The binder covers a surface of a Rhodospirillales protein annotated as histone acetyltransferase HPA2 and related acetyltransferase. Exposed loop backbone and a tryptophan lie there beside helices bearing acidic and basic side chains. The binder is a helical miniprotein of 70 residues. All structures and binding effects here come from modeling and have not been tested experimentally.

Target: MSVCVRPARPEDSGDILRLLRLLAAFEGEPDGVVTTEDTIRADGFGPERRFEALLAEVDGAVRGMAVLYQAYSSWRGAPTLVVHDLFVDEAARGTGAGKTLLSAAAALAMERGCCRMDVNVVAWNAEGRKFYERQGFAALPDWLPHRLDRQGMERLVGAGRIGGQGGQPPCG

Starting binder, the first working design: MVTLSELRYSKDPEAAFEKYLLQVARFKKRAEEQVKRAKDKKEKEEFKKIAKEAFEMYEKEAEKMKALLN

The predicted pose of the binder on its target:
Amino acid sequence: MSVCVRPARPEDSGDILRLLRLLAAFEGEPDGVVTTEDTIRADGFGPERRFEALLAEVDGAVRGMAVLYQAYSSWRGAPTLVVHDLFVDEAARGTGAGKTLLSAAAALAMERGCCRMDVNVVAWNAEGRKFYERQGFAALPDWLPHRLDRQGMERLVGAGRIGGQGGQPPCG
Amino acid sequence: MVTLSELRYSKDPEAAFEKYLLQVARFKKRAEEQVKRAKDKKEKEEFKKIAKEAFEMYEKEAEKMKALLN
């Protein structure tokens, strides 16, 4: 049994979508994936790449992925690498594919001068939390994620205009 | 997962709350599966503790959602 990690190519967009759907089902959100193969191809491999992916092949079959994007630490003045999704399907469980994917992501982060890697794991997922702890990740319990959805952003923009004065006007 | 904000502005907040509860039930099933396959007694107790803390959090959020429905 061999594990090989490589960058994804545009022709892998179908496998990426399949693995995203499996991950969503595993996380109890089977209807959560609304993206399409065409969107994955455009955003992962087009001229304005928004994410990238590493794939794990086990015995020549695509069985796992890491979906990544680069962010930035303004305080460090350096890029950061976010592991947005890390998933290995059942057929590749116990092969070390997840660790191999994460190691490859870390190597990529170091090559780019990233000052850290970040991952979020859902609170109930004990296996995932333990997996990241074993790899040396530290939980950050003093940081609380906050989210504003599309409707909330629309309301926020409207509230800034209602007072007759918009927010900070754009330059240019 | 349905958020408190999403419930507050939902056209059908009862349906949104039901969706939240269904999601929590799916999470519980997944957490129970992880506890069941834990490798030893120490890991099993760790997974139980993690699950307990997470589901206490989901229950507190559910109480806030119930308050919005009333």

## Mutant 1: Gln34→Arg, Ala54→Tyr

In the binder's second helix, Gln34 hydrogen-bonds to target Asn125 and the backbone of Ala126 and Glu127. Ala54, in the third helix, rests against target Ala123 and Trp124. In terms of predicted binding, replacing both is a large step backward from the working design. No reliable pose emerges. The larger side chains may crowd the interface, though neither can be blamed individually.

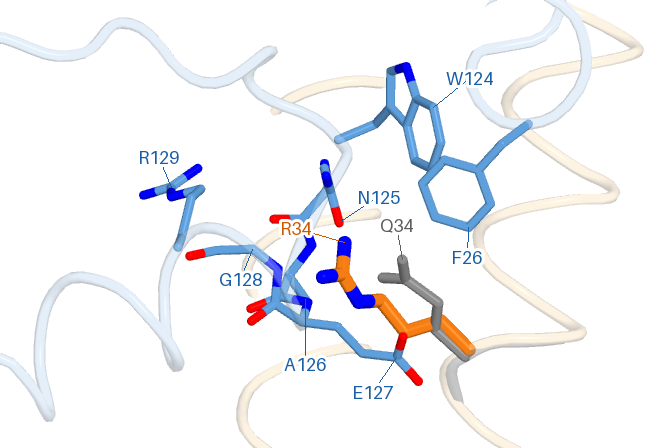
Gln34→Arg overlaid on the earlier pose near target Asn125, Ala126 and Glu127, with the old side chain gray, the new orange and target residues blue. The close-ups each come from a single predicted structure, whose polar contacts are dashed; the discussion ignores those that don't recur across predictions.

## Mutant 2: Gln23→Ile

Binder Gln23, in the second helix, hydrogen-bonds to the backbone of target Gly28 and touches Glu29. The prediction for this replacement is improved binding, and it enters the working design. Isoleucine gives up the hydrogen bond but lies against both residues, suggesting that a compact, branched side chain suits this loop.

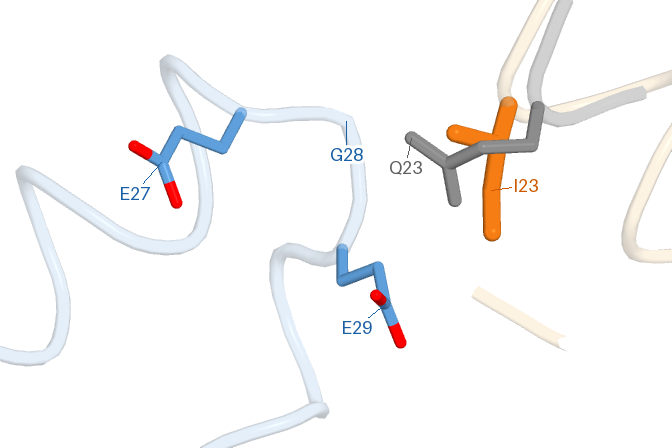
Gln23→Ile beside target Glu27, Gly28 and Glu29.

## Mutant 3: Glu6→Ile, Gln34→Arg

Glu6, in the binder's first helix, touches the like-charged target Asp149, while Gln34 hydrogen-bonds to target residues 125–127. In silico, this mutant's affinity declines sharply relative to the working design. Again the pose is uncertain. Suspicion falls on Arg34, shared with mutant 1, which may fit poorly where glutamine meets the backbone.

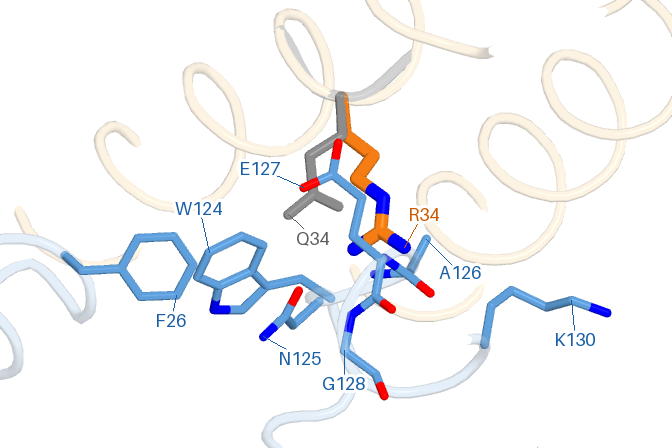
Gln34→Arg overlaid on the earlier pose near target Trp124, Asn125 and Glu127.

## Mutant 4: Glu46→Thr

Glu46, in the binder's third helix, forms a salt bridge with target Lys130 and lies near Glu133. For predicted binding, threonine is a step backward from the working design. Short and neutral, it keeps no steady contact, so the lost charge pair is the likely cost.

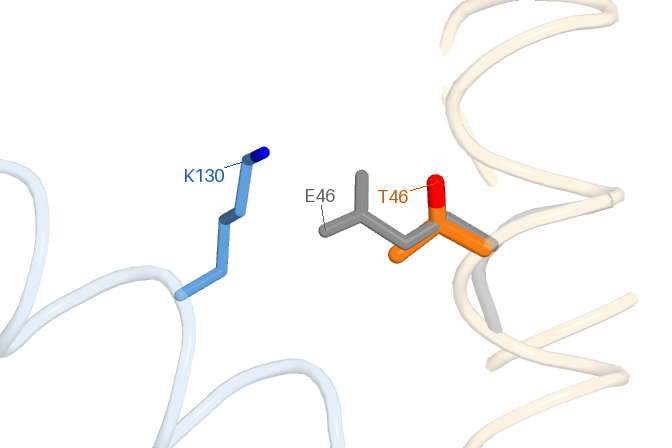
Glu46→Thr beside target Lys130.

## Mutant 5: Arg26→His, Phe27→Arg

In the binder's second helix, Arg26 touches target Gly28 and Pro30 and hydrogen-bonds to the Gly28 backbone. Binder Phe27 lies against target Glu27 and Trp124. The computed verdict is stronger binding, and both replacements join the working design.

His26 hydrogen-bonds to the backbone of target Ala25 and Phe26. Arg27 retains the packing while adding a hydrogen bond to the target's Glu27 backbone and a salt bridge to Glu29. A long cation plausibly suits this acidic loop, although the credit belongs to the pair.

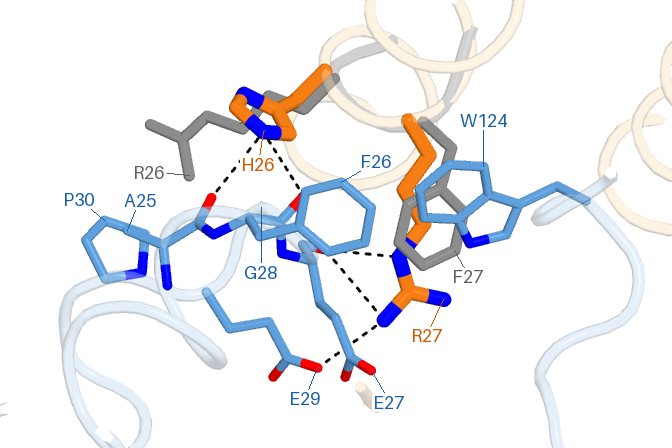
Arg26→His and Phe27→Arg near target residues 25–30 and Trp124.

## Mutant 6: Ile23→Thr

Binder Ile23 lies against target Gly28 and Glu29. In silico, the threonine mutant's affinity is on par with the working design, which keeps isoleucine. Thr23 hydrogen-bonds to the Gly28 backbone but leaves Glu29, and binder Arg27 loses its salt bridge. Gains and losses may cancel, or the branched shape common to both residues may matter most.

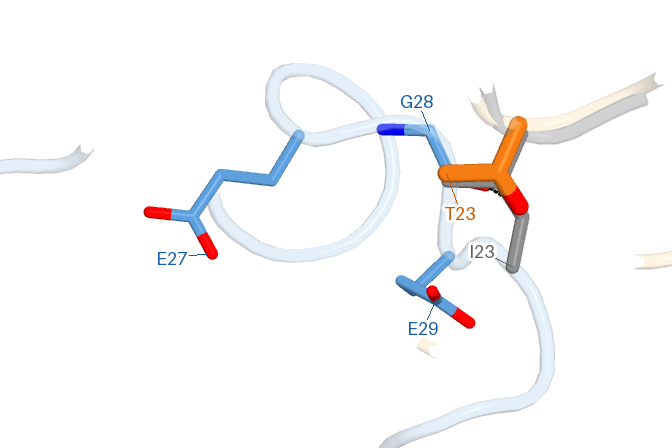
Ile23→Thr beside target Gly28 and Glu29.

## Mutant 7: Glu46→Gln, Phe47→Leu

Binder Glu46 pairs with target Lys130, and neighboring Phe47 covers target Ala126, Glu127 and Lys130. In predicted binding, this mutant falls far behind the working design. Gln46 offers Lys130 a neutral hydrogen bond, and Leu47 reaches only Ala126. Losing both charge and aromatic surface probably loosens the hold on this helix.

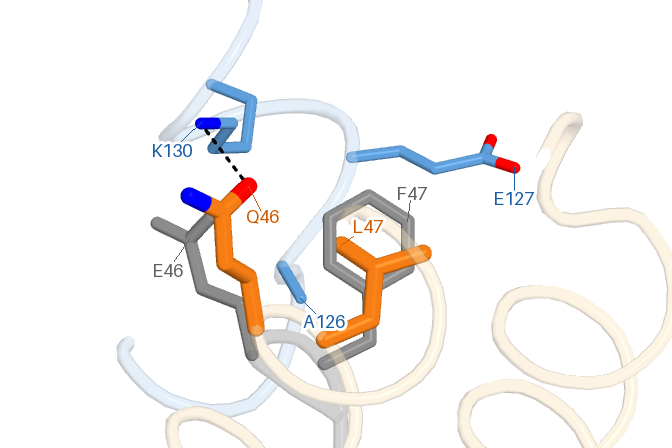
Glu46→Gln and Phe47→Leu against target Ala126, Glu127 and Lys130.

## Mutant 8: Ile23→Gln, His26→Arg, Arg27→Tyr

Binder Ile23 and His26 flank target Gly28, while Arg27 engages target Glu27, Glu29 and Trp124. Modeled binding is weakened relative to the working design. Gln23 and Arg26 recover their starting contacts. Tyr27 packs as phenylalanine did, without arginine's hydrogen bond or salt bridge. The decline plausibly reflects undoing the earlier gains.

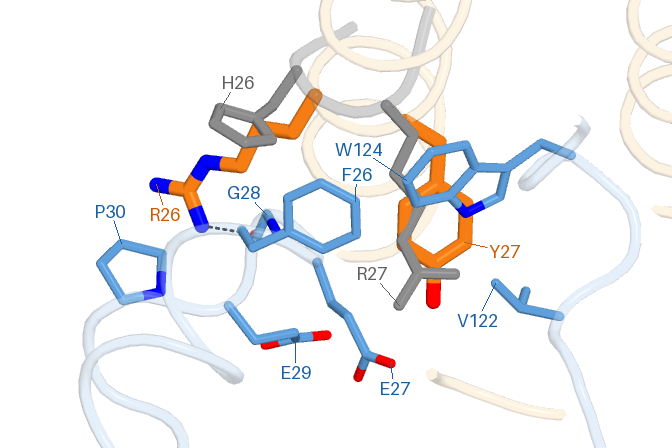
His26→Arg and Arg27→Tyr near target Glu27, Gly28, Glu29, Pro30 and Trp124.

## Mutant 9: Met1→Lys, Ile50→Glu

The backbone of binder Met1 hydrogen-bonds to target Glu29, and Ile50, in the third helix, rests on target Ala126 and Arg129. Computed affinity drops steeply from that of the working design. Lys1 preserves the backbone bond. Glu50 gains a salt bridge with Arg129 but leaves Ala126, hinting that nonpolar coverage is worth more here than a charge pair.

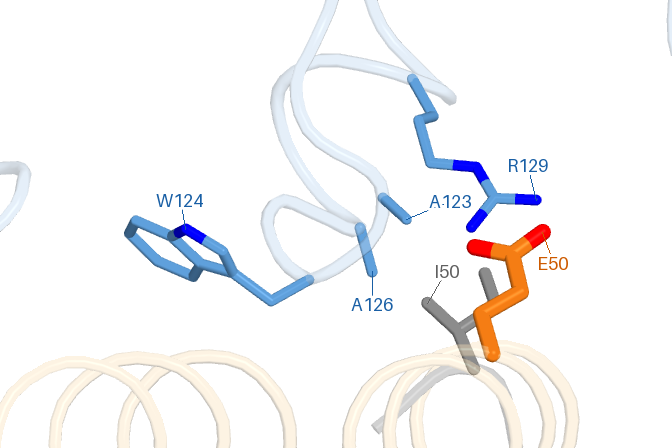
Ile50→Glu beside target Ala126 and Arg129.

## Mutant 10: Glu6→Gln, Gln34→Asn

Binder Glu6 sits against target Asp149, and Gln34 bonds to target residues 125–127. In terms of predicted binding, the pair is a major step backward from the working design. Gln6 gains a hydrogen bond to Asp149, but Asn34 merely touches Glu127. The shorter amide apparently cannot reach its partners, making it the likelier cause.

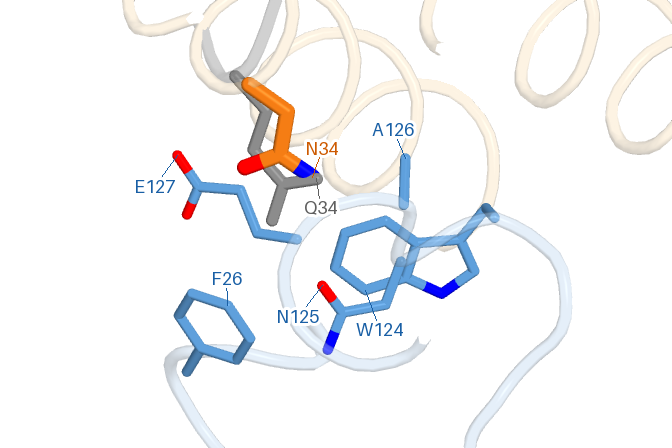
Gln34→Asn near target Asn125, Ala126 and Glu127.

## Mutant 11: Met1→Glu, His26→Arg, Glu43→Lys

Binder Met1 and His26 hydrogen-bond to target Glu29 and the Ala25–Phe26 backbone, respectively. Glu43, in the third helix, grazes target Arg134. The prediction is much weaker binding than for the working design. The model finds no dependable pose. Repulsion of Glu1 by Glu29, or of Lys43 by Arg134, is possible but conjectural.

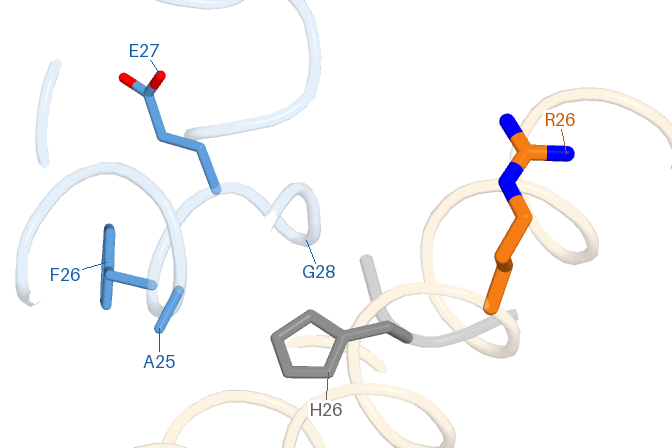
His26→Arg near target Ala25, Phe26, Glu27 and Gly28.

## Mutant 12: Arg37→Asn, Glu46→Asp, Phe55→Tyr

Binder Arg37, in the second helix, pairs with target Glu127 near Arg93. In the third, Glu46 pairs with target Lys130 and Phe55 touches Trp124. In silico, affinity declines relative to the working design. Asp46 preserves its salt bridge, whereas Asn37 and Tyr55 make no lasting contact, which may account for the decline.

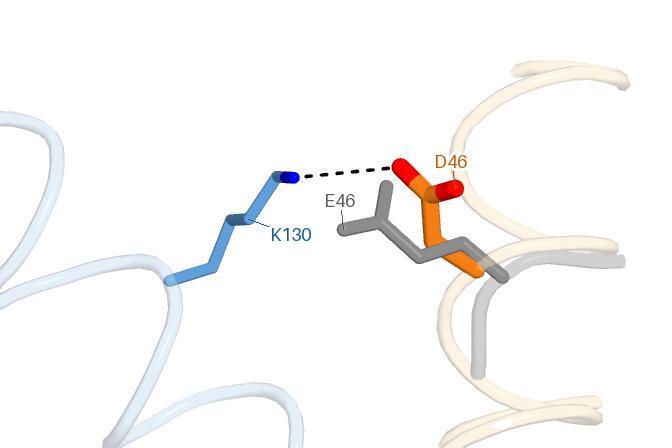
Glu46→Asp beside target Lys130.

## Mutant 13: Glu6→Gln, His26→Arg, Arg30→Glu

Binder Glu6 touches target Asp149, His26 bonds to the target's Ala25–Phe26 backbone, and Arg30, in the second helix, lies against target Phe26 and Trp124. For predicted binding, this mutant improves on the working design and takes its place.

Gln6 exchanges like-charge proximity for a hydrogen bond to Asp149, and Arg26 again engages Gly28 and Pro30. Glu30 keeps the aromatic contacts but approaches acidic Glu127, so its contacts suggest no benefit. Relief at Asp149 may help, but no replacement is isolated.

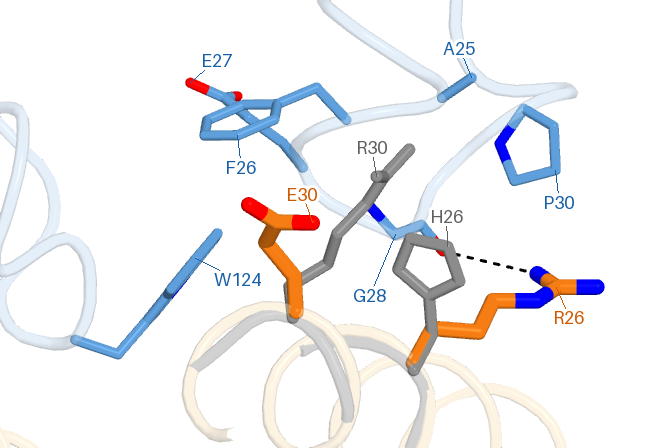
His26→Arg and Arg30→Glu near target Phe26, Gly28, Pro30 and Trp124.

## Mutant 14: Arg27→His, Glu30→Gln, Ala67→Lys

Binder Arg27 pairs with target Glu29, Glu30 touches target Phe26 and Trp124, and Ala67, late in the third helix, has no steady partner. Modeled binding is greatly weakened relative to the working design. His27 hydrogen-bonds to Trp124 and the target's Glu27 backbone, Gln30 bonds to the Phe26 backbone, and Lys67 stays free. The Glu29 salt bridge disappears, but mutant 6 tolerates that loss, so the contacts explain the drop poorly.

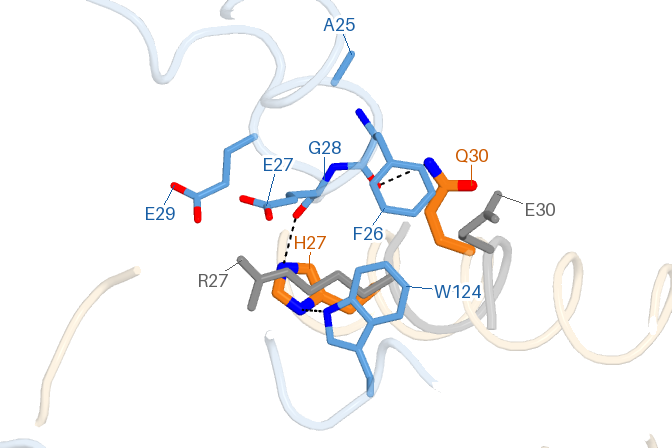
Arg27→His and Glu30→Gln near target Phe26, Glu27, Glu29 and Trp124.

## Mutant 15: Arg26→Ala, Ala31→Gly, Phe55→Ile

Binder Arg26 engages target Gly28 and Pro30, while Ala31 brushes target Trp124 and Phe55 rests against it. Computed affinity falls far below that of the working design. Ala26 and Gly31 make only glancing contact, and Ile55 loses Trp124. Reduced coverage is a likely cause, and glycine may also destabilize the second helix.

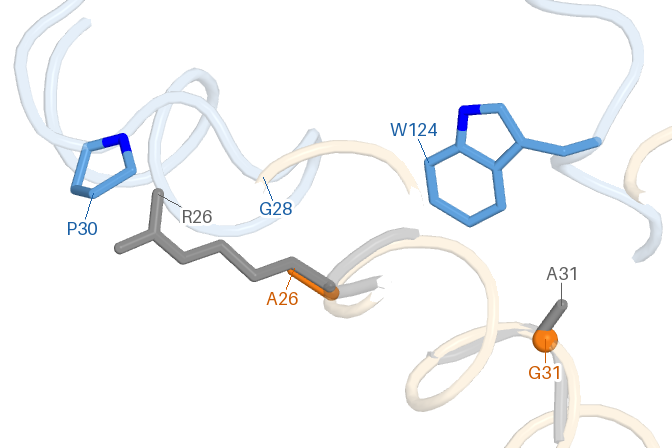
Arg26→Ala and Ala31→Gly near target Gly28, Pro30 and Trp124.

## What the target wants

The best design is mutant 13, predicted to bind far better than the start, with a confidently modeled interface. It carries Glu6→Gln, Gln23→Ile, Phe27→Arg and Arg30→Glu, with Arg26 restored.

Final binder: MVTLSQLRYSKDPEAAFEKYLLIVARRKKEAEEQVKRAKDKKEKEEFKKIAKEAFEMYEKEAEKMKALLN

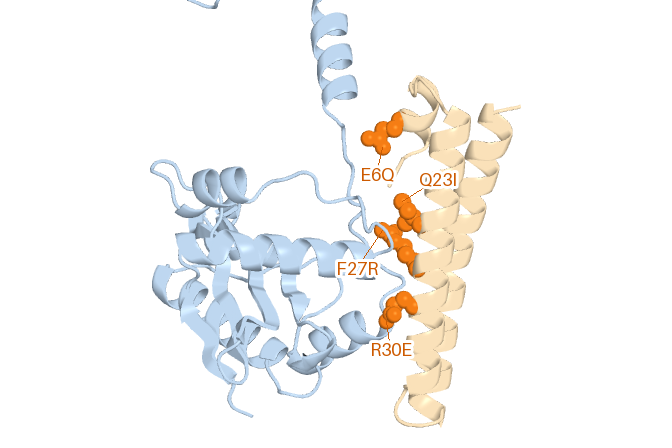
The final complex, with the target pale blue, the binder pale orange and side chains that differ from the start as orange spheres.

Along the target's Glu27–Pro30 loop, the predictions favor isoleucine or threonine at binder position 23, arginine or histidine at 26, and arginine at 27. They favor Gln34 for hydrogen bonds to target residues 125–127, and an acid at 46 opposite target Lys130. Binder Phe47 and Ile50 cover target Ala126, while Ala54, Phe55 and the unvaried Tyr58 surround Trp124. At the edges, binder Gln6 meets target Asp149 and Arg37 pairs with Glu127.

The predictions discourage lengthening or shortening residue 34, neutralizing 46, charging 50, enlarging 54, or trimming the aromatic rings at 47 and 55. Only positions 23 and 46 are varied alone, so the other preferences are inferred from combined replacements.